The starting design was a 126-residue nanobody with no settled way of sitting on its target, a RelE/StbE replicon stabilization toxin from Archaeoglobaceae. All structures and binding effects described here are computed, and only experiments could confirm them.

Target sequence: MKIYLDRDAAKQVKKLKEDERSRILRRIKALEVDPFLGKKLKGRENTYSLRVGKFRAIYEIHADRDEIWVLKIDLRSRVYDRI

Starting nanobody: DVQLVESGGGLVQAGGSLRLSCAASGFTFSDAVMYWGRQAPGKGREWVSGIDWDDNDTAYASSVKGRFTISRDNAKNTLYLQMNNLKPEDTALYYCVKGNGYFLWELSDFEDYGYWGQGTQVTVSS

In silico complex, binder last:
Amino acid sequence: MKIYLDRDAAKQVKKLKEDERSRILRRIKALEVDPFLGKKLKGRENTYSLRVGKFRAIYEIHADRDEIWVLKIDLRSRVYDRI
Amino acid sequence: DVQLVESGGGLVQAGGSLRLSCAASGFTFSDAVMYWGRQAPGKGREWVSGIDWDDNDTAYASSVKGRFTISRDNAKNTLYLQMNNLKPEDTALYYCVKGNGYFLWELSDFEDYGYWGQGTQVTVSS
């Protein structure tokens, strides 16, 4: 399947430090071989979450077009001190 | 339909300069990641330079960095390549390329990437 980054994901990847960006792009590229590396998200059709260190990549599989669209990169929250 | 029409190629002496242009239509140019690619005689296609849609961030192949400058004019739907200090090894058919999606890719493993124009010939004599 071909990998596409949507507008939000592209902006987020661009803002990352070079080492973090390289790690995320490598993990995203692995979806070409195994689209199901991520965990399926409940409540959304064909939507998955791929964990990459402190980040996750949210992506959709469009099997009818042979395409995978990465929608965004989330920074996973850590436990925060109160105020 | 995507249309990409390159111009500005020609014969130039080594050390000379050329400015390539690409007229784009059939898509929202200001939203597109754009590239210049080239193909030397008897060789495969290679990417040369790319420019982002968002903030005009750019990337260059190591062989052209410091000599070539990619730019765009979104009001005119036109992509440019300023080529300075040309060398005989720069002799190639130069292509305008519309990227896929919204990310500026720099990896050589994207040889089937995007929509390619017809090309404009650049010939650098020694």

Residues are numbered sequentially along each chain, without an antibody numbering scheme. Each round was compared with the working design, meaning the best one found up to that point.

The first round made the change W105Y in the binder's CDR3, and the variant ranked lower than the start. Tyrosine kept an aromatic ring but offered less nonpolar surface than tryptophan. Neither version could be placed reliably on the toxin, so the drop could not be traced to a lost contact.

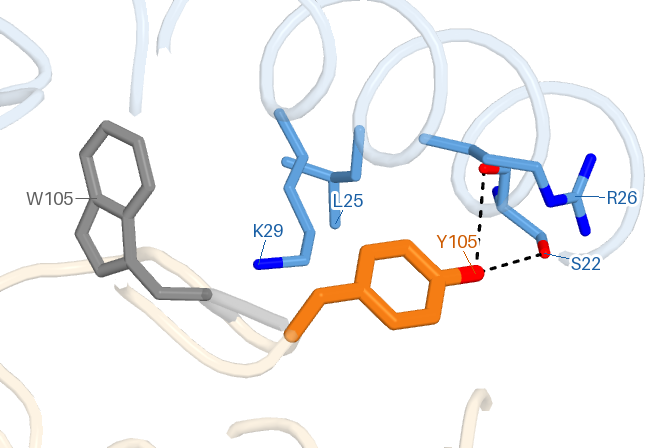
W105Y near target Leu25, Arg26 and Lys29, with the old side chain in gray, the new one in orange and target residues in blue. The close-ups each come from a single predicted structure, whose polar contacts are dashed; the discussion ignores those that don't recur across predictions.

D109N, also in CDR3, was predicted to bind worse. It removed a negative charge while keeping nearly the same side-chain shape. The binding geometry was uncertain before and after, which left the role of that charge unexplained.

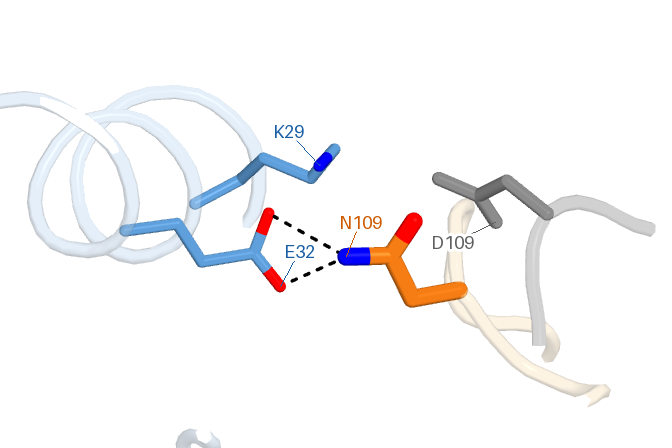
D109N, shown with target Lys29 and Glu32.

Next came G101Q, which scored below the start. Glycine allows backbone turns that other residues make less easily, so glutamine may have constrained or crowded CDR3, but there was no dependable complex against which to check that idea.

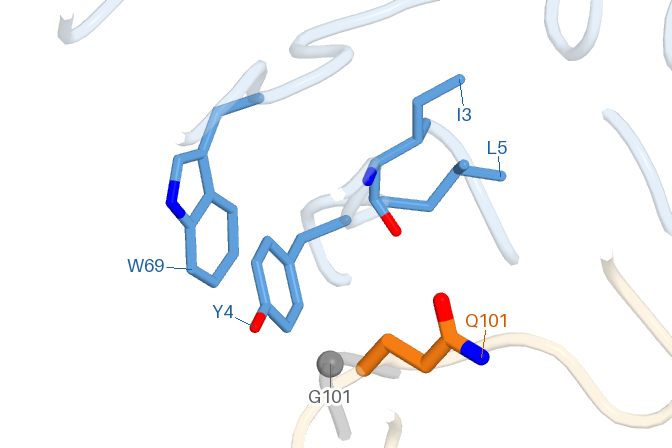
G101Q beside target Ile3, Tyr4, Leu5 and Trp69.

At the neighboring position, Y102I was computed to be unfavorable. A flat ring with a hydroxyl gave way to a branched aliphatic side chain, and the nanobody still had no defined site whose contacts might account for the difference.

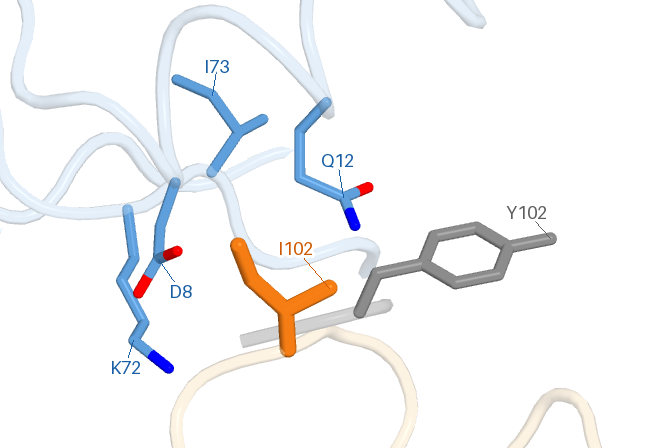
Y102I, with target Asp8, Gln12, Lys72 and Ile73 drawn.

The fifth round combined D31W+D54Y+Y102K, one change in each CDR, and ranked lower. Aromatic residues replaced acids in CDR1 and CDR2, while CDR3 traded a ring for a positive charge. The placement remained unresolved, and the effects of the individual changes could not be separated.

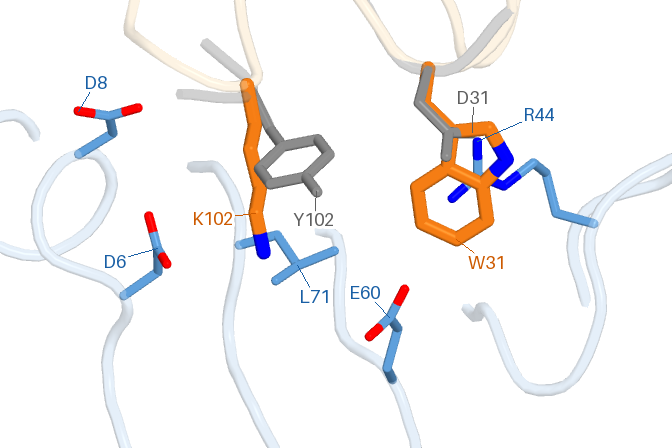
The Y102K and D31W changes, with target Asp6, Asp8, Arg44, Glu60 and Leu71.

D52E+D54Y+Y102N also scored below the start. This set lengthened one CDR2 acid, replaced another with tyrosine and put a small amide in CDR3. Again no trustworthy interface emerged to explain the result, and the starting sequence remained the working design.

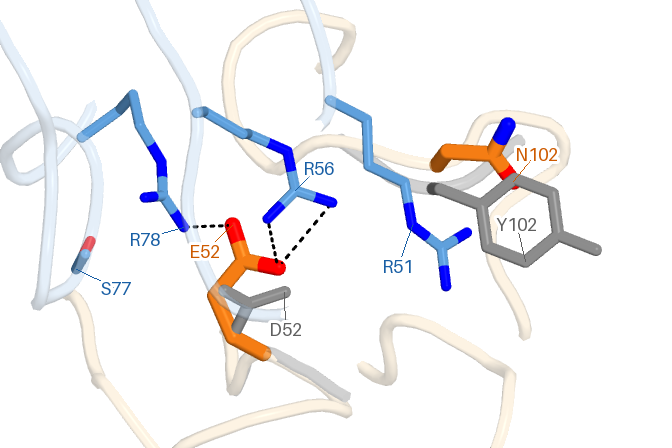
The Y102N and D52E changes, with target Arg51, Arg56, Ser77 and Arg78.

The seventh round introduced D57E+N100I+F103W, and this variant was predicted to bind far better. For the first time the nanobody took up a well-defined position. In its CDR3, Ile100 lay against Tyr4 and Trp69 on the target's strands, while Trp103 fitted against strand residue Leu5 and helix residues Leu25 and Lys29 of the toxin. In its CDR2, Glu57 rested along target Lys14.

The chemistry made sense. Isoleucine suits an aromatic patch better than a polar amide does, and a broad indole can cover leucines together with the aliphatic stem of a lysine. Glutamate, for its part, reaches farther than aspartate toward a basic surface. Nonpolar burial plausibly anchored the complex, although no single change could be given the credit. All three were carried forward as the new working design.

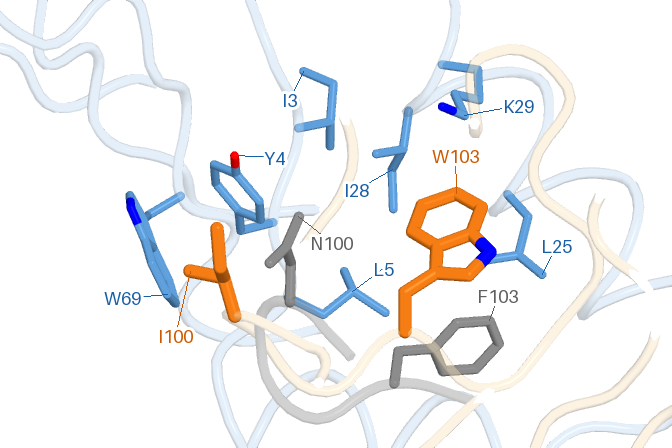
The F103W and N100I changes among target Tyr4, Leu5, Leu25, Lys29 and Trp69.

On that background, Y102D ranked far lower. Binder Tyr102 had made a main-chain hydrogen bond with the backbone of target Leu5, lain against Asp6 and Arg7, and hydrogen-bonded to that arginine. With aspartate there, the defined binding mode disappeared. An acid might have seemed a good partner for target Arg7, but it gave up the ring's surface and would also have been close to target Asp6.

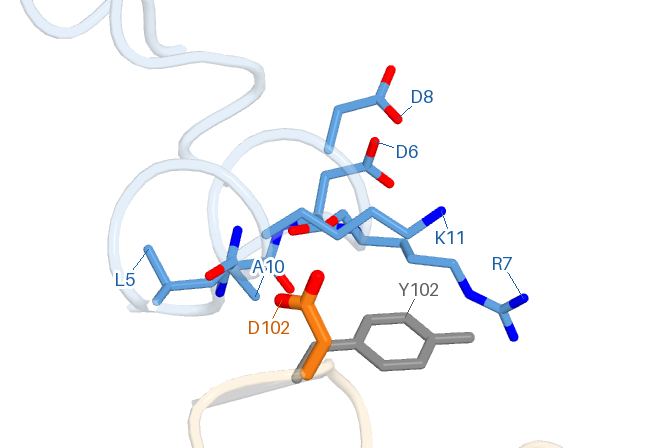
Y102D, shown with target Leu5, Asp6, Arg7 and Asp8.

G101R+Y102K+Y113R was computed to be strongly unfavorable. In the working design, binder Gly101 had only grazed target Tyr4, Leu5 and Trp69, Tyr102 had held the contacts just described, and Tyr113 had leaned on target Tyr4. With long cations at these positions, the nanobody could no longer be placed with confidence. Crowding, lost aromatic packing and repulsion from a lysine-rich and arginine-bearing site could each have contributed.

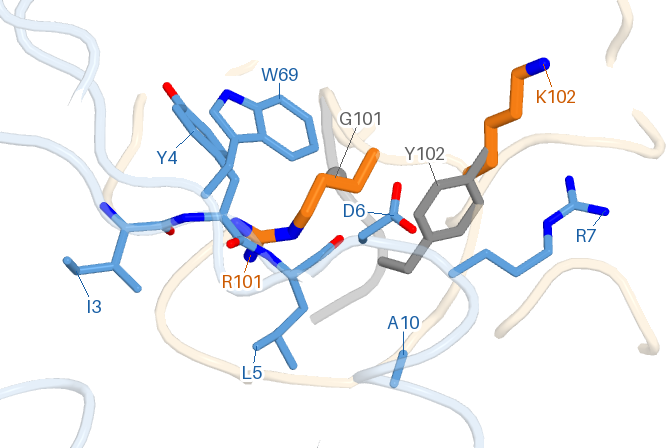
The Y102K and G101R changes, with target Tyr4, Leu5, Asp6, Arg7 and Trp69.

The tenth round tested Y102K alone, and it scored far below the working design. The interface again became indeterminate. Lysine at this position was therefore enough to undo the modelled complex without the accompanying arginines, though that did not show the arginines to be harmless.

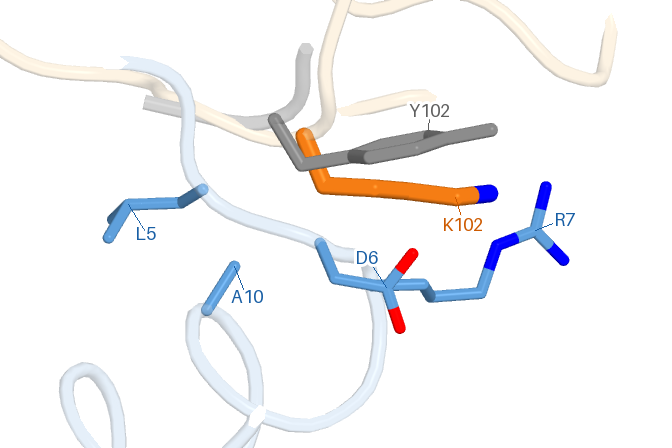
Y102K next to target Leu5, Asp6, Arg7 and Ala10.

Farther along CDR3, L107S was predicted to bind much worse. Binder Leu107 had only brushed target Lys29, and the serine even formed a hydrogen bond to target Glu32. Elsewhere, however, the interface shifted. Binder Glu57 left target Lys14 for a salt bridge with Arg21, and binder Tyr102 gained packing against target Leu5 and Ala10. Meanwhile binder Trp53 lost touch with target Lys11, and binder Asp55 lost its salt bridge to Lys14. The leucine may have supported a CDR3 shape that kept CDR2 seated on the helix, a role that its slight direct contact would not reveal.

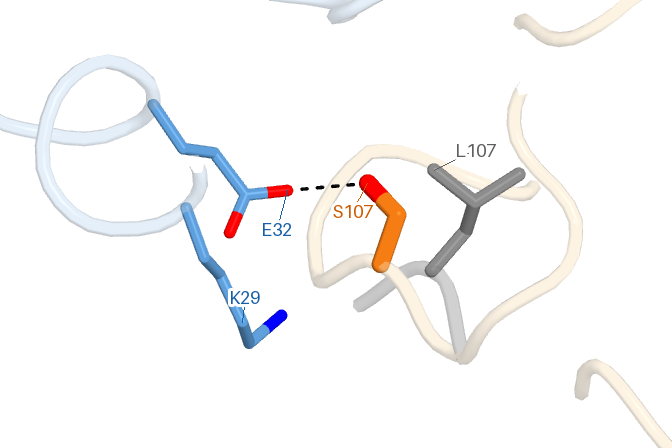
L107S, with target Lys29 and Glu32 drawn.

Y102L ranked far lower than the working design. Leucine retained hydrophobic character, yet the nanobody once more lost its defined position. Since an acid, a base and an aliphatic residue had all done this on the same background, charge alone was an unlikely explanation. Each could in principle make the backbone hydrogen bond to target Leu5, so the likelier common loss was the tyrosine side chain's fit against target Asp6 and Arg7, which may have held that backbone in register.

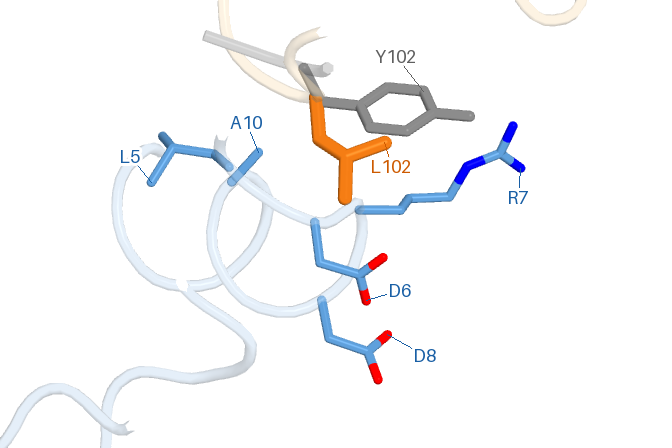
Y102L alongside target Leu5, Asp6, Arg7 and Ala10.

In the thirteenth round, G99A scored above the working design and was kept. Neither glycine nor alanine at this CDR3 position touched the toxin consistently, and the differences appeared elsewhere. Binder Asp112 and Tyr113 both came to rest against target Lys2, and Tyr113 gained a hydrogen bond to target Lys29. Alanine restricts the backbone more than glycine does, so it may have biased the loop toward a shape that brought these residues in. Binder Tyr102 lost its hydrogen bond to target Arg7 in the process, suggesting that this bond was not the main reason tyrosine mattered there.

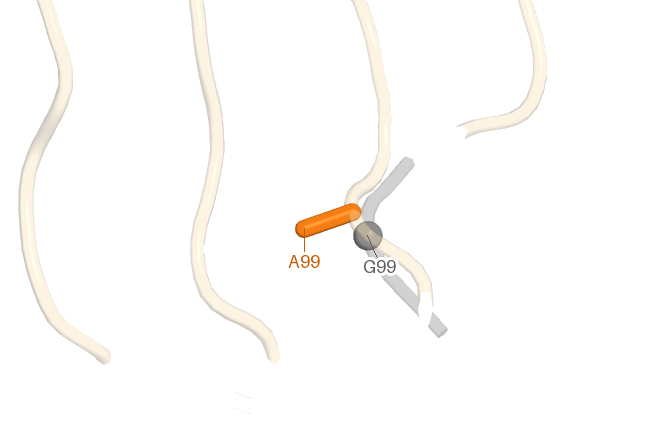
G99A in the binder's CDR3, with no target residue close enough to be drawn.

D54W, made in CDR2 of the design now carrying Ala99, was computed to be unfavorable. Binder Asp54 had no persistent partner at this stage, whereas the tryptophan lay across target Lys11 and Lys14. Binder Glu57 switched from packing against Lys14 to a salt bridge with it, and binder Asp109 was no longer close to the like charge of target Glu32. These looked like gains, so the contacts did not explain the result. One possibility is that a negative charge near the target's lysines was worth more than the added packing.

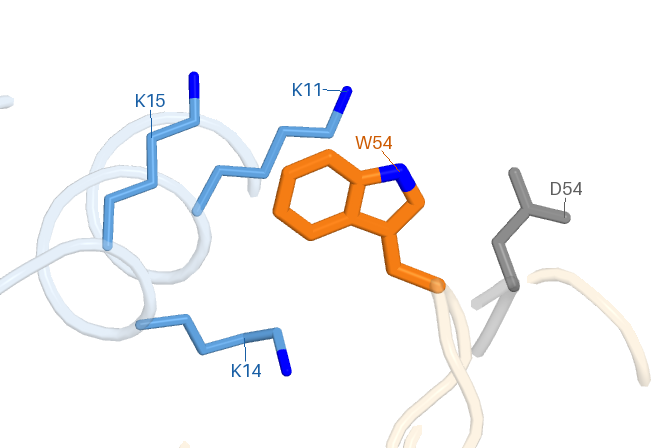
D54W near target Lys11, Lys14 and Lys15.

With W53L, the nanobody was predicted to bind worse. Binder Trp53 had spread over Arg7, Ala10 and Lys11 on the target helix, while leucine made only glancing contact with Arg7. The hydrogen bond from binder Tyr113 to target Lys29 was lost too. A small alanine flanked by long basic side chains offers a shallow surface well suited to an indole, and leucine was probably too small to span it.

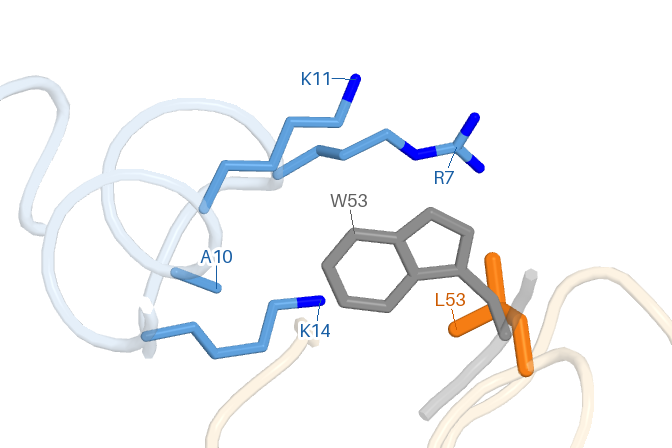
W53L, shown with target Arg7, Ala10, Lys11 and Lys14.

The sixteenth round made the CDR3 change D112N, which ranked higher and became part of the working design. Binder Asp112 had lain against target Lys2 and formed a salt bridge with it. Asparagine replaced these interactions with a backbone hydrogen bond to the same residue. Next to it, binder Tyr113 exchanged its hydrogen bond to target Lys29 for one to the backbone of target Ile3. An exposed salt bridge to a flexible lysine often contributes little, and hydrogen bonds involving the main chain may have fixed the loop more precisely against the strand.

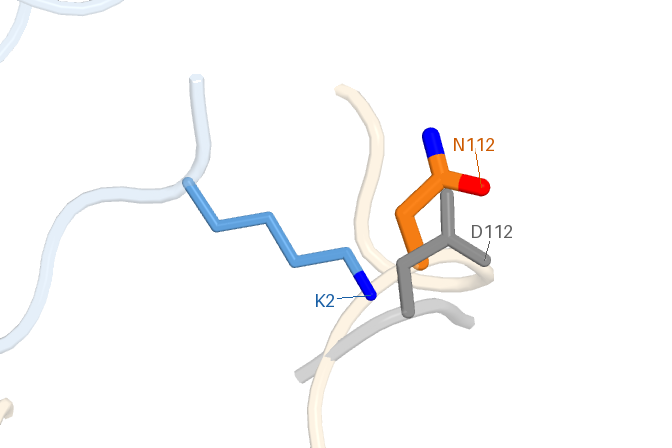
D112N beside target Lys2.

Y113W then scored far below that design. Binder Tyr113 had nestled against target Lys2 and Tyr4 while hydrogen-bonding to the Ile3 backbone and to Glu32. Tryptophan kept no lasting contact with the toxin, and the bond from binder Asn112 to target Lys2 went as well. The site appeared to need tyrosine's dimensions and its hydroxyl, which can both donate and accept hydrogen bonds. A bulkier indole could not reproduce that arrangement.

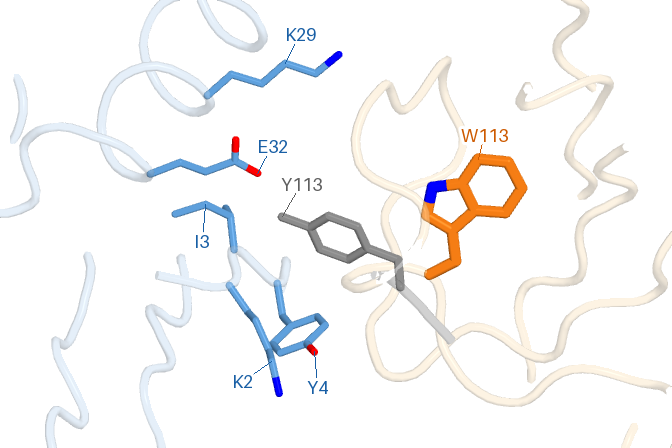
Y113W among target Lys2, Ile3, Tyr4, Lys29 and Glu32.

The best design overall was the one from the sixteenth round, carrying D57E+G99A+N100I+F103W+D112N. It was predicted to bind far better than the start, with a confidently modelled interface.

Final nanobody: DVQLVESGGGLVQAGGSLRLSCAASGFTFSDAVMYWGRQAPGKGREWVSGIDWDDNETAYASSVKGRFTISRDNAKNTLYLQMNNLKPEDTALYYCVKAIGYWLWELSDFENYGYWGQGTQVTVSS

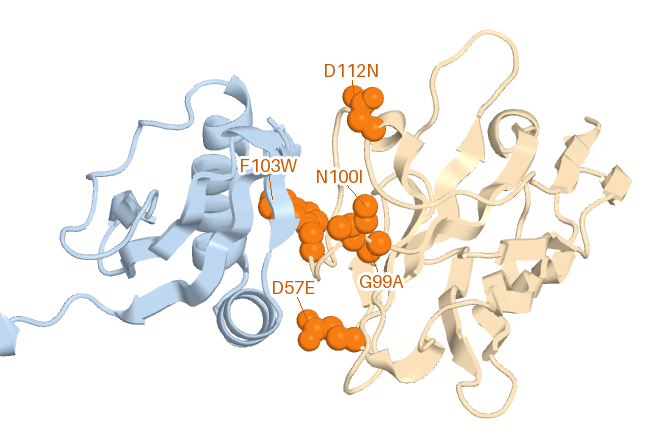
The whole final complex, with the target in pale blue, the binder in pale orange and the side chains that differ from the start as orange spheres.

Taken together, the predictions favored a binder whose CDR3 covered the nonpolar surface where the toxin's first strand met its helices. That meant an aliphatic Ile100 against target Tyr4 and Trp69, and a large aromatic Trp103 against target Leu5, Leu25 and Lys29, although these were only tested together with Glu57. Binder Trp105 extended the cover over target Val13, Lys14, Arg21 and Leu25. Along the strand, the models preferred tyrosine at binder positions 102 and 113, hydrogen-bonded to the backbones of target Leu5 and Ile3 respectively, and a neutral amide at 112 beside target Lys2. Binder Ala99 and Leu107 seemed to help indirectly, perhaps by shaping the loop.

In CDR2, the predictions favored a broad Trp53 over target Arg7, Ala10 and Lys11, surrounded by acids. In the final model, binder Asp52, Asp54 and Asp55 formed salt bridges with target Lys14, and Glu57 lay along it. Binder Asp109 remained near the like charge of target Glu32, but neutralizing it had been tried only before a defined interface existed, and had ranked lower then. The changes to avoid, on these predictions, were replacing either interface tyrosine, shrinking Trp53, making Leu107 small and polar, and trading the acid at position 54 for aromatic bulk, even where the replacement offered new contacts.